# Substitutions in a minibinder against SufE

The target is the cysteine desulfuration protein SufE from Lachnospiraceae. Its site is largely helical, mixing acidic and nonpolar side chains, and the binder is a 64-residue miniprotein.

Target sequence: MDPMSMAEVEDDIKNDIAELKEEISQYTFLVECGADLPEYPDRYRKNKYLIPECQVRTWVYAEWKNSRLYIRADSESLPVRGALSFLLEIYQDRSVQEIAEYSCTLLQFEPFTKHYTKEQLDGLKKVLGQFKSFRAENQGSSR

Starting binder: RKRFSGKGFSPEQMESLRELLRAIEEGDLEEIEELMAYIPENFSDEQLKFVLKVVAEFVEVHRR

Every structure and every effect on binding here comes from computation, not experiment.

## 1. R3M+E57D

The binder's loop residue R3 forms salt bridges with target D12, D16 and E89, while E57, in helix 3, hydrogen-bonds to target S77 and the L78 backbone. Is the R3M+E57D variant predicted to bind more strongly? No, it appears comparable, so the starting design stays.

M3 touches target A35 instead, and D57 keeps the bond to L78. The lost salt bridges seem dispensable in this setting.

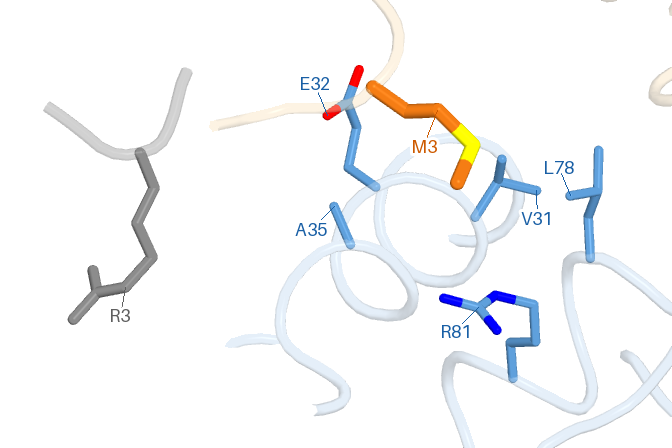
R3M near target E32 and A35, with the old binder laid onto the new pose, the old side chain gray, the new one orange and target residues blue. Dashes in these pictures mark polar contacts in a single prediction; the discussion ignores those that don't recur across predictions.

## 2. M14F+E57D

M14, in helix 1, lies against target T28 and E32, and E57 bonds to target S77 and L78. Might M14F+E57D be expected to bind more poorly? No; binding should be similar.

F14 meets target E32 and A35, and D57 now holds S77. The shorter acid apparently does enough of glutamate's job.

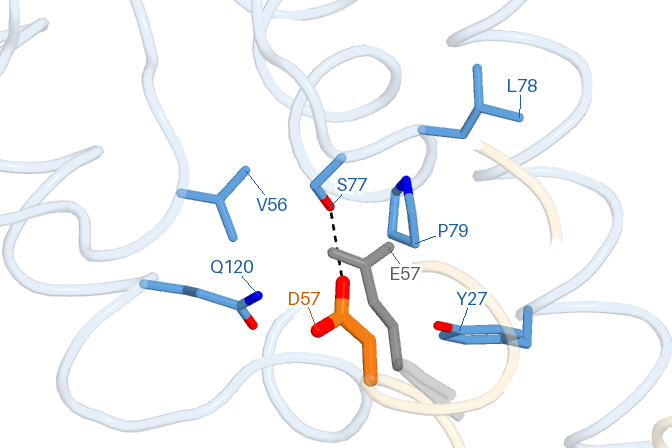
E57D beside target S77, L78 and P79.

## 3. M14R

M14R puts a positive charge where methionine touches target T28 and E32. True or false: predicted binding changes very little. True.

R14 forms a salt bridge with E32, but binder R18 and V54 lose hydrogen bonds to the target, perhaps cancelling the gain.

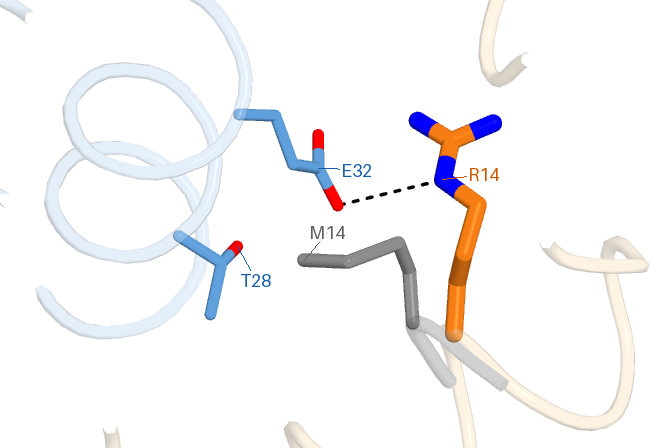
M14R with target T28 and E32.

## 4. E60Q

E60, in helix 3, only grazes target Q55. Is E60Q predicted to strengthen binding? No, it appears comparable.

Q60 finds no lasting partner, suggesting that this position is peripheral.

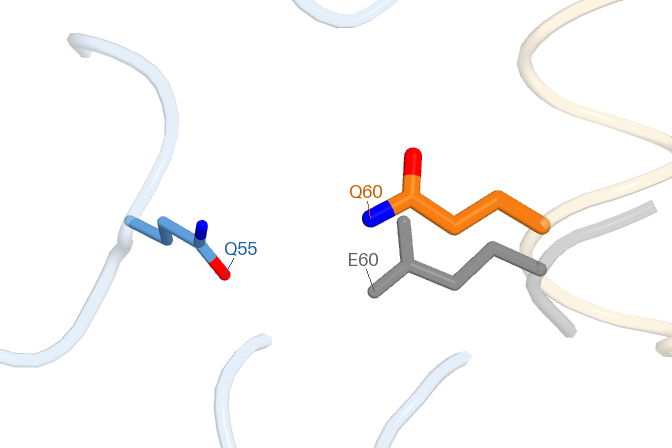
E60Q near target Q55.

## 5. H62F

H62, in helix 3, hydrogen-bonds to target E23 and H115. Might H62F be expected to weaken binding? No; it should stay much the same.

Phenylalanine cannot make those bonds and settles against nothing, so they probably contribute little.

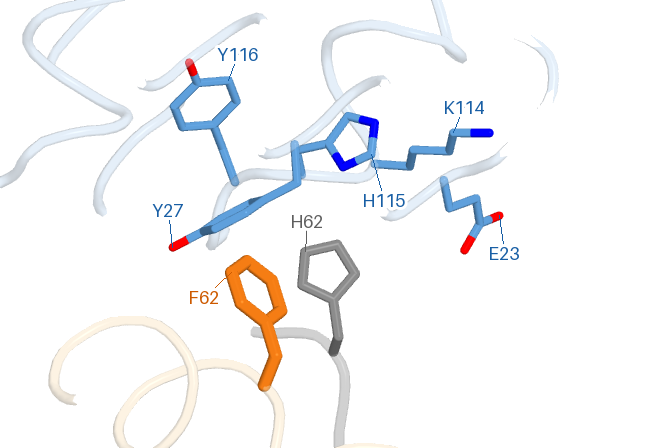
H62F near target E23 and H115.

## 6. E57F

E57F puts an aromatic ring in place of the acid bonded to target S77 and the L78 backbone. True or false: modelled binding hardly changes. False; it deteriorates sharply.

No reliable bound arrangement emerges. A plausible reason is that this spot needs a hydrogen-bond acceptor, which glutamate and aspartate both supply.

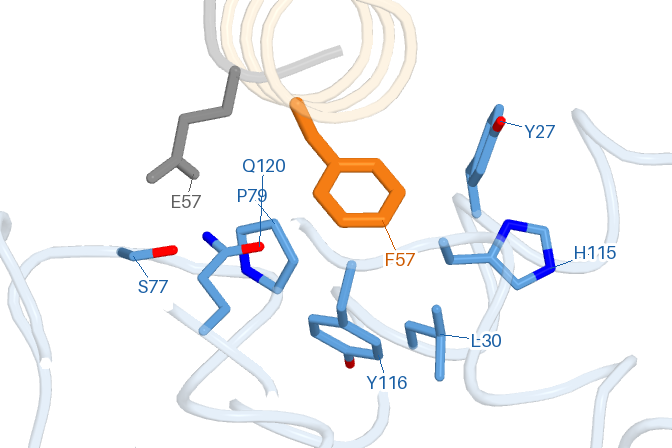
E57F with target S77, P79 and Q120.

## 7. L21A

L21, in helix 1, nestles against target I24 and Y27. Is L21A predicted to bind more strongly? No, it appears far weaker.

The binder can no longer be placed with confidence. Alanine is probably too short to cover this nonpolar patch.

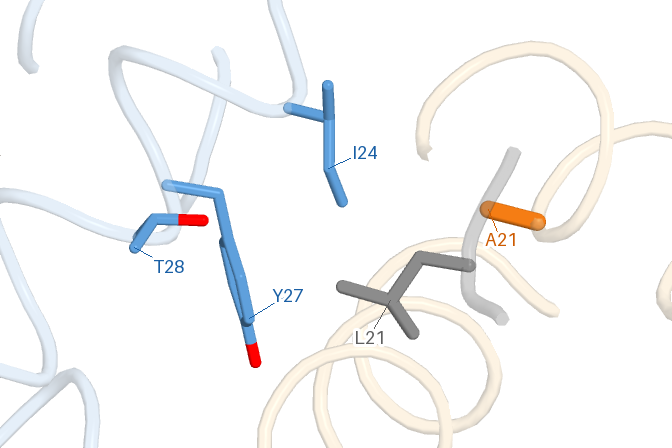
L21A with target I24, Y27 and T28.

## 8. F4L

F4, in the binder's opening loop, rests on target E32. Might F4L be expected to bind more poorly? No; binding should be similar.

L4 also reaches E32, so the ring seems unnecessary.

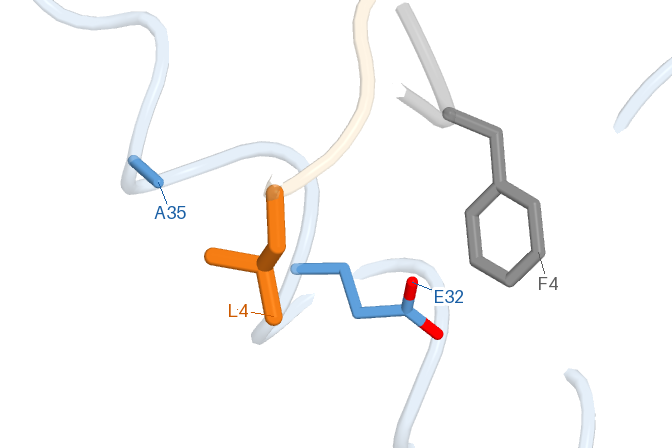
F4L near target E32 and A35, with the old binder overlaid on the new pose.

## 9. F58N+V61R

In helix 3, F58 covers target I24 and Y27, and V61 touches target H115 and Y116. True or false: F58N+V61R leaves predicted binding nearly unchanged. False; it deteriorates.

Both new residues touch only Y27, and the backbone hydrogen bond from position 58 disappears. Lost nonpolar packing is a likely cause, though neither substitution can be blamed alone.

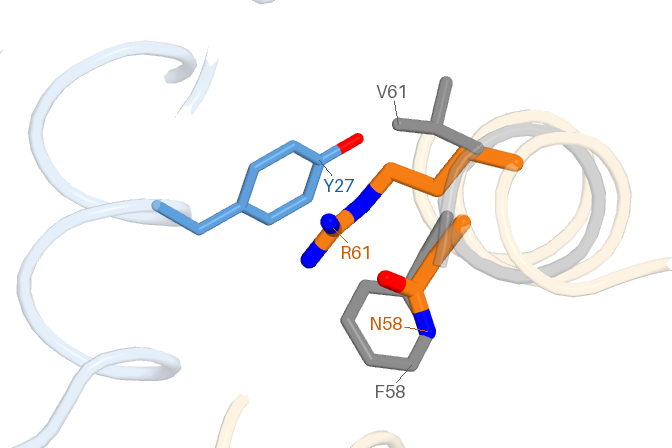
F58N+V61R around target Y27, with the old binder overlaid on the new pose.

## 10. R22Y+E57F

R22, in helix 1, forms a salt bridge with target E22, while E57 bonds to target S77 and L78. Is R22Y+E57F predicted to bind more strongly? No, it appears weaker.

The binder shifts, leaving Y22 without a steady partner and F57 against target E76, L78 and R81. The lost hydrogen bonds at position 57 may again matter, but the share of R22Y is unknown.

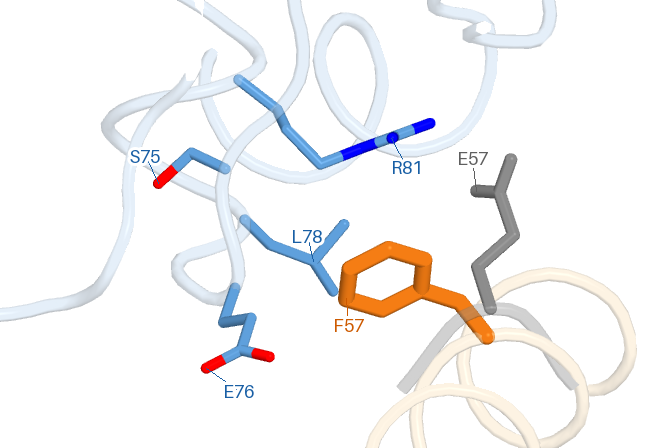
E57F with target E76, L78 and R81, the old binder overlaid on the new pose.

## 11. R18N

R18, in helix 1, lies along target I24 and T28 and hydrogen-bonds to the latter. Might R18N be expected to bind more poorly? Yes, poorer binding is expected.

The variant's placement is uncertain. Asparagine can form hydrogen bonds, but probably lacks the reach to pack and bond as arginine does.

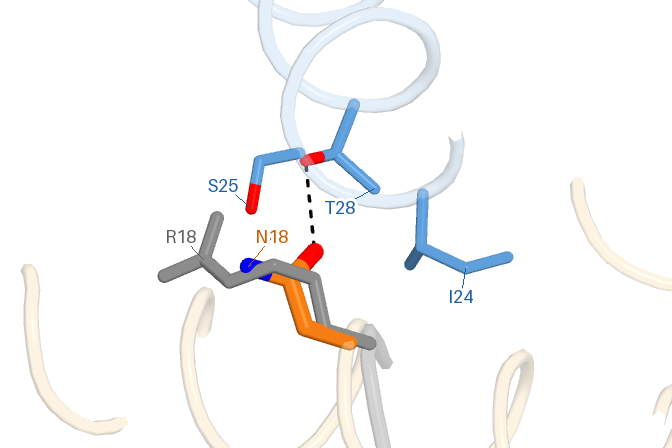
R18N with target I24, S25 and T28.

## 12. K2R+F50Y

Loop residue K2 brushes target D36, and F50, in helix 3, leans on target L78. True or false: K2R+F50Y makes little difference to computed binding. False; it improves, and this becomes the best design so far.

R2 lies against target I13, F29 and C33 and forms salt bridges with D16 and E89, while Y50 keeps L78. Arginine plausibly suits a nonpolar patch edged with acids, although neither substitution is tested alone.

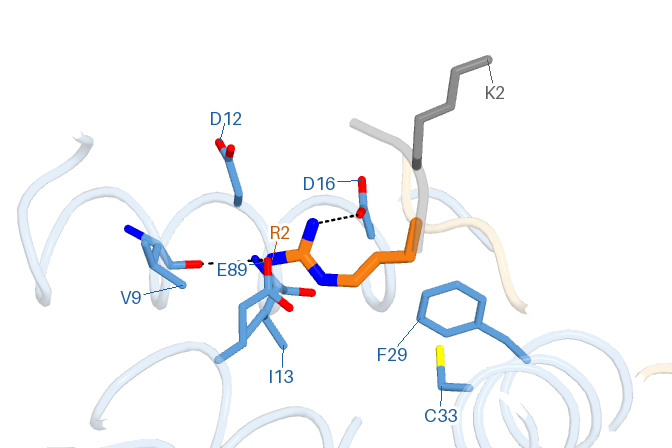
K2R among target I13, D16, F29, C33 and E89.

## 13. F4L

With K2R+F50Y carried forward, F4 still rests on target E32. Is F4L now predicted to strengthen binding? No, it appears comparable and is not kept.

L4 merely skims target D36. Binder R2 loses some contacts while F9 gains target A35, possibly an even trade.

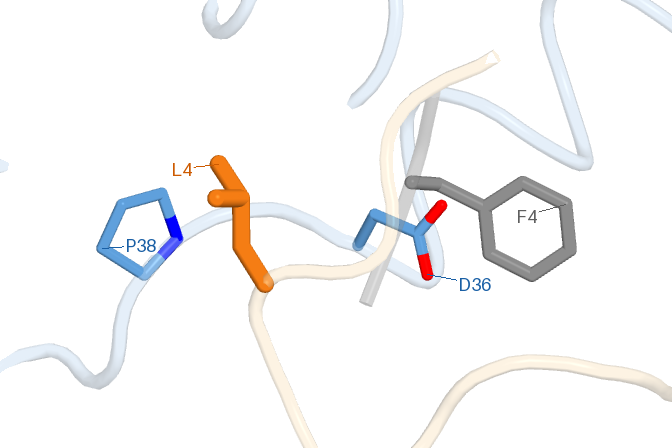
F4L near target D36 and P38, with the old binder overlaid on the new pose.

## 14. S5K

Loop residue S5 hydrogen-bonds to target D36 through both backbone and side chain. Might S5K be expected to bind more poorly? No; it should bind better, and it joins the best design so far.

K5 has no persistent contact, though binder E57 gains a hydrogen bond to target Q120. The local contacts do not explain the gain; attraction to the acidic surface is one possibility.

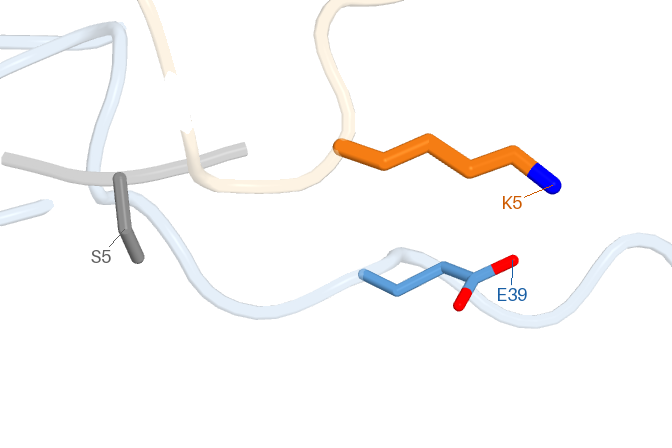
S5K and target E39, with the old binder overlaid on the new pose.

## 15. R18E+H62T

R18 bonds to target T28, and H62 to target E23 and H115. True or false: R18E+H62T scarcely alters predicted binding. False; it deteriorates greatly.

No dependable pose is found. Earlier rounds cast suspicion on R18E, which also brings negative charge toward an acidic target, but the two effects are not separated here.

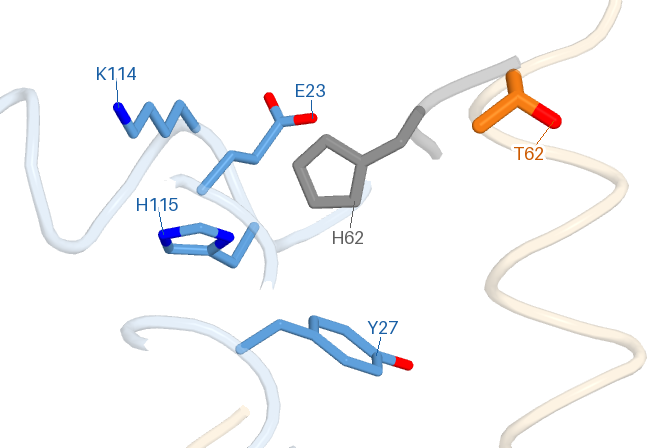
H62T near target E23 and H115, with the variant laid onto the earlier design's pose.

## 16. V54A

V54, in helix 3, touches target V31 and L78, and its backbone bonds to target Y27. Is V54A predicted to bind more strongly? Yes, it appears to, and the substitution is kept.

A54 retains the backbone bond but gives up the packing. Binder L17 now reaches target T28, and R3 gains target I13 and D16. A smaller side chain may let the binder settle more favorably.

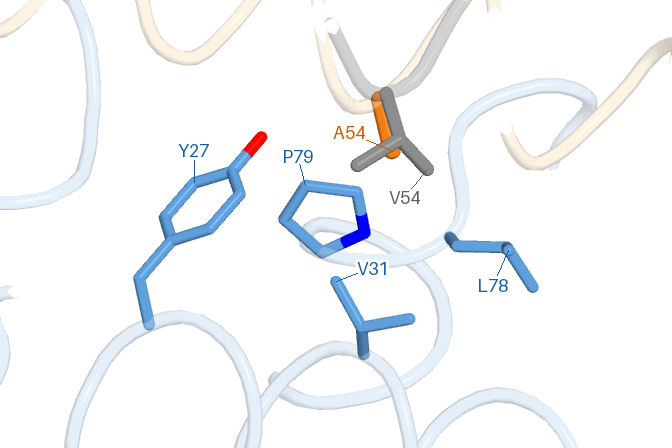
V54A with target Y27, V31 and L78.

## 17. K7T+R18I

Loop residue K7 hardly reaches target D36, while R18 engages target I24 and T28. Might K7T+R18I be expected to bind more poorly? Yes, much poorer binding is expected.

T7 only grazes target A35. I18 touches T28 without a hydrogen bond, and binder M14 and L17 lose T28 altogether. This fits a need for arginine at position 18, though K7T may contribute.

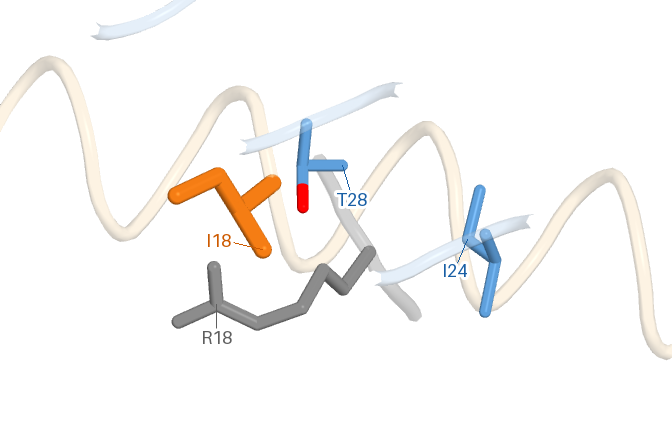
R18I with target I24 and T28.

## 18. F58Y

F58Y adds a hydroxyl to the ring covering target I24 and Y27. True or false: modelled binding changes very little. False; it deteriorates severely.

Y58 keeps the same packing and backbone bond, so the contacts offer no explanation. Burying a hydroxyl without a partner could be costly.

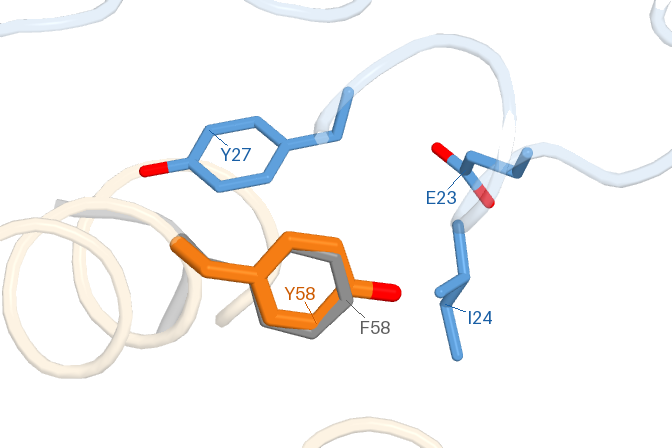
F58Y with target E23, I24 and Y27.

## What this target wants

The best design overall carries K2R+S5K+F50Y+V54A and is predicted to bind far better than the start, with a confidently modelled interface.

Final binder: RRRFKGKGFSPEQMESLRELLRAIEEGDLEEIEELMAYIPENFSDEQLKYVLKAVAEFVEVHRR

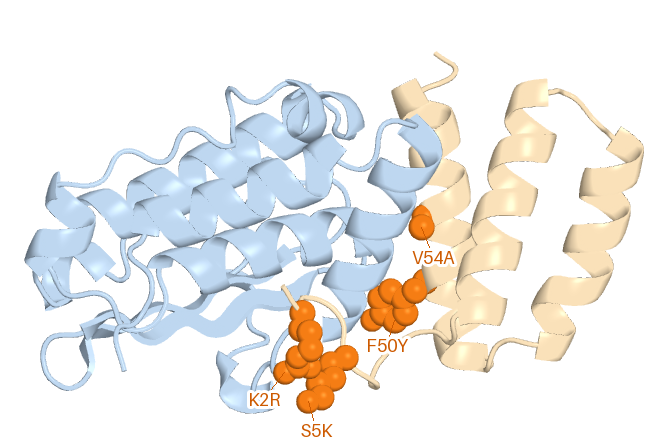
The final complex, with the target pale blue, the binder pale orange and side chains that differ from the start as orange spheres.

The predictions favor nonpolar cover for target I24 and Y27, supplied by binder L21 and F58. They also favor a long hydrogen-bonding arginine at position 18, reaching target T28, and an acid at 57, beside target S77. At position 54, small alanine does better than valine.

Positive charge in the opening loop appears helpful, although its contacts shift: in the final model R3, rather than R2, occupies the patch at target I13, D16 and F29. Position 50 accepts either aromatic residue tried against target L78, and positions 4, 14, 60 and 62 tolerate some change.

The predictions argue against shrinking L21, replacing R18, putting phenylalanine at 57 or making position 58 more polar, even by a hydroxyl.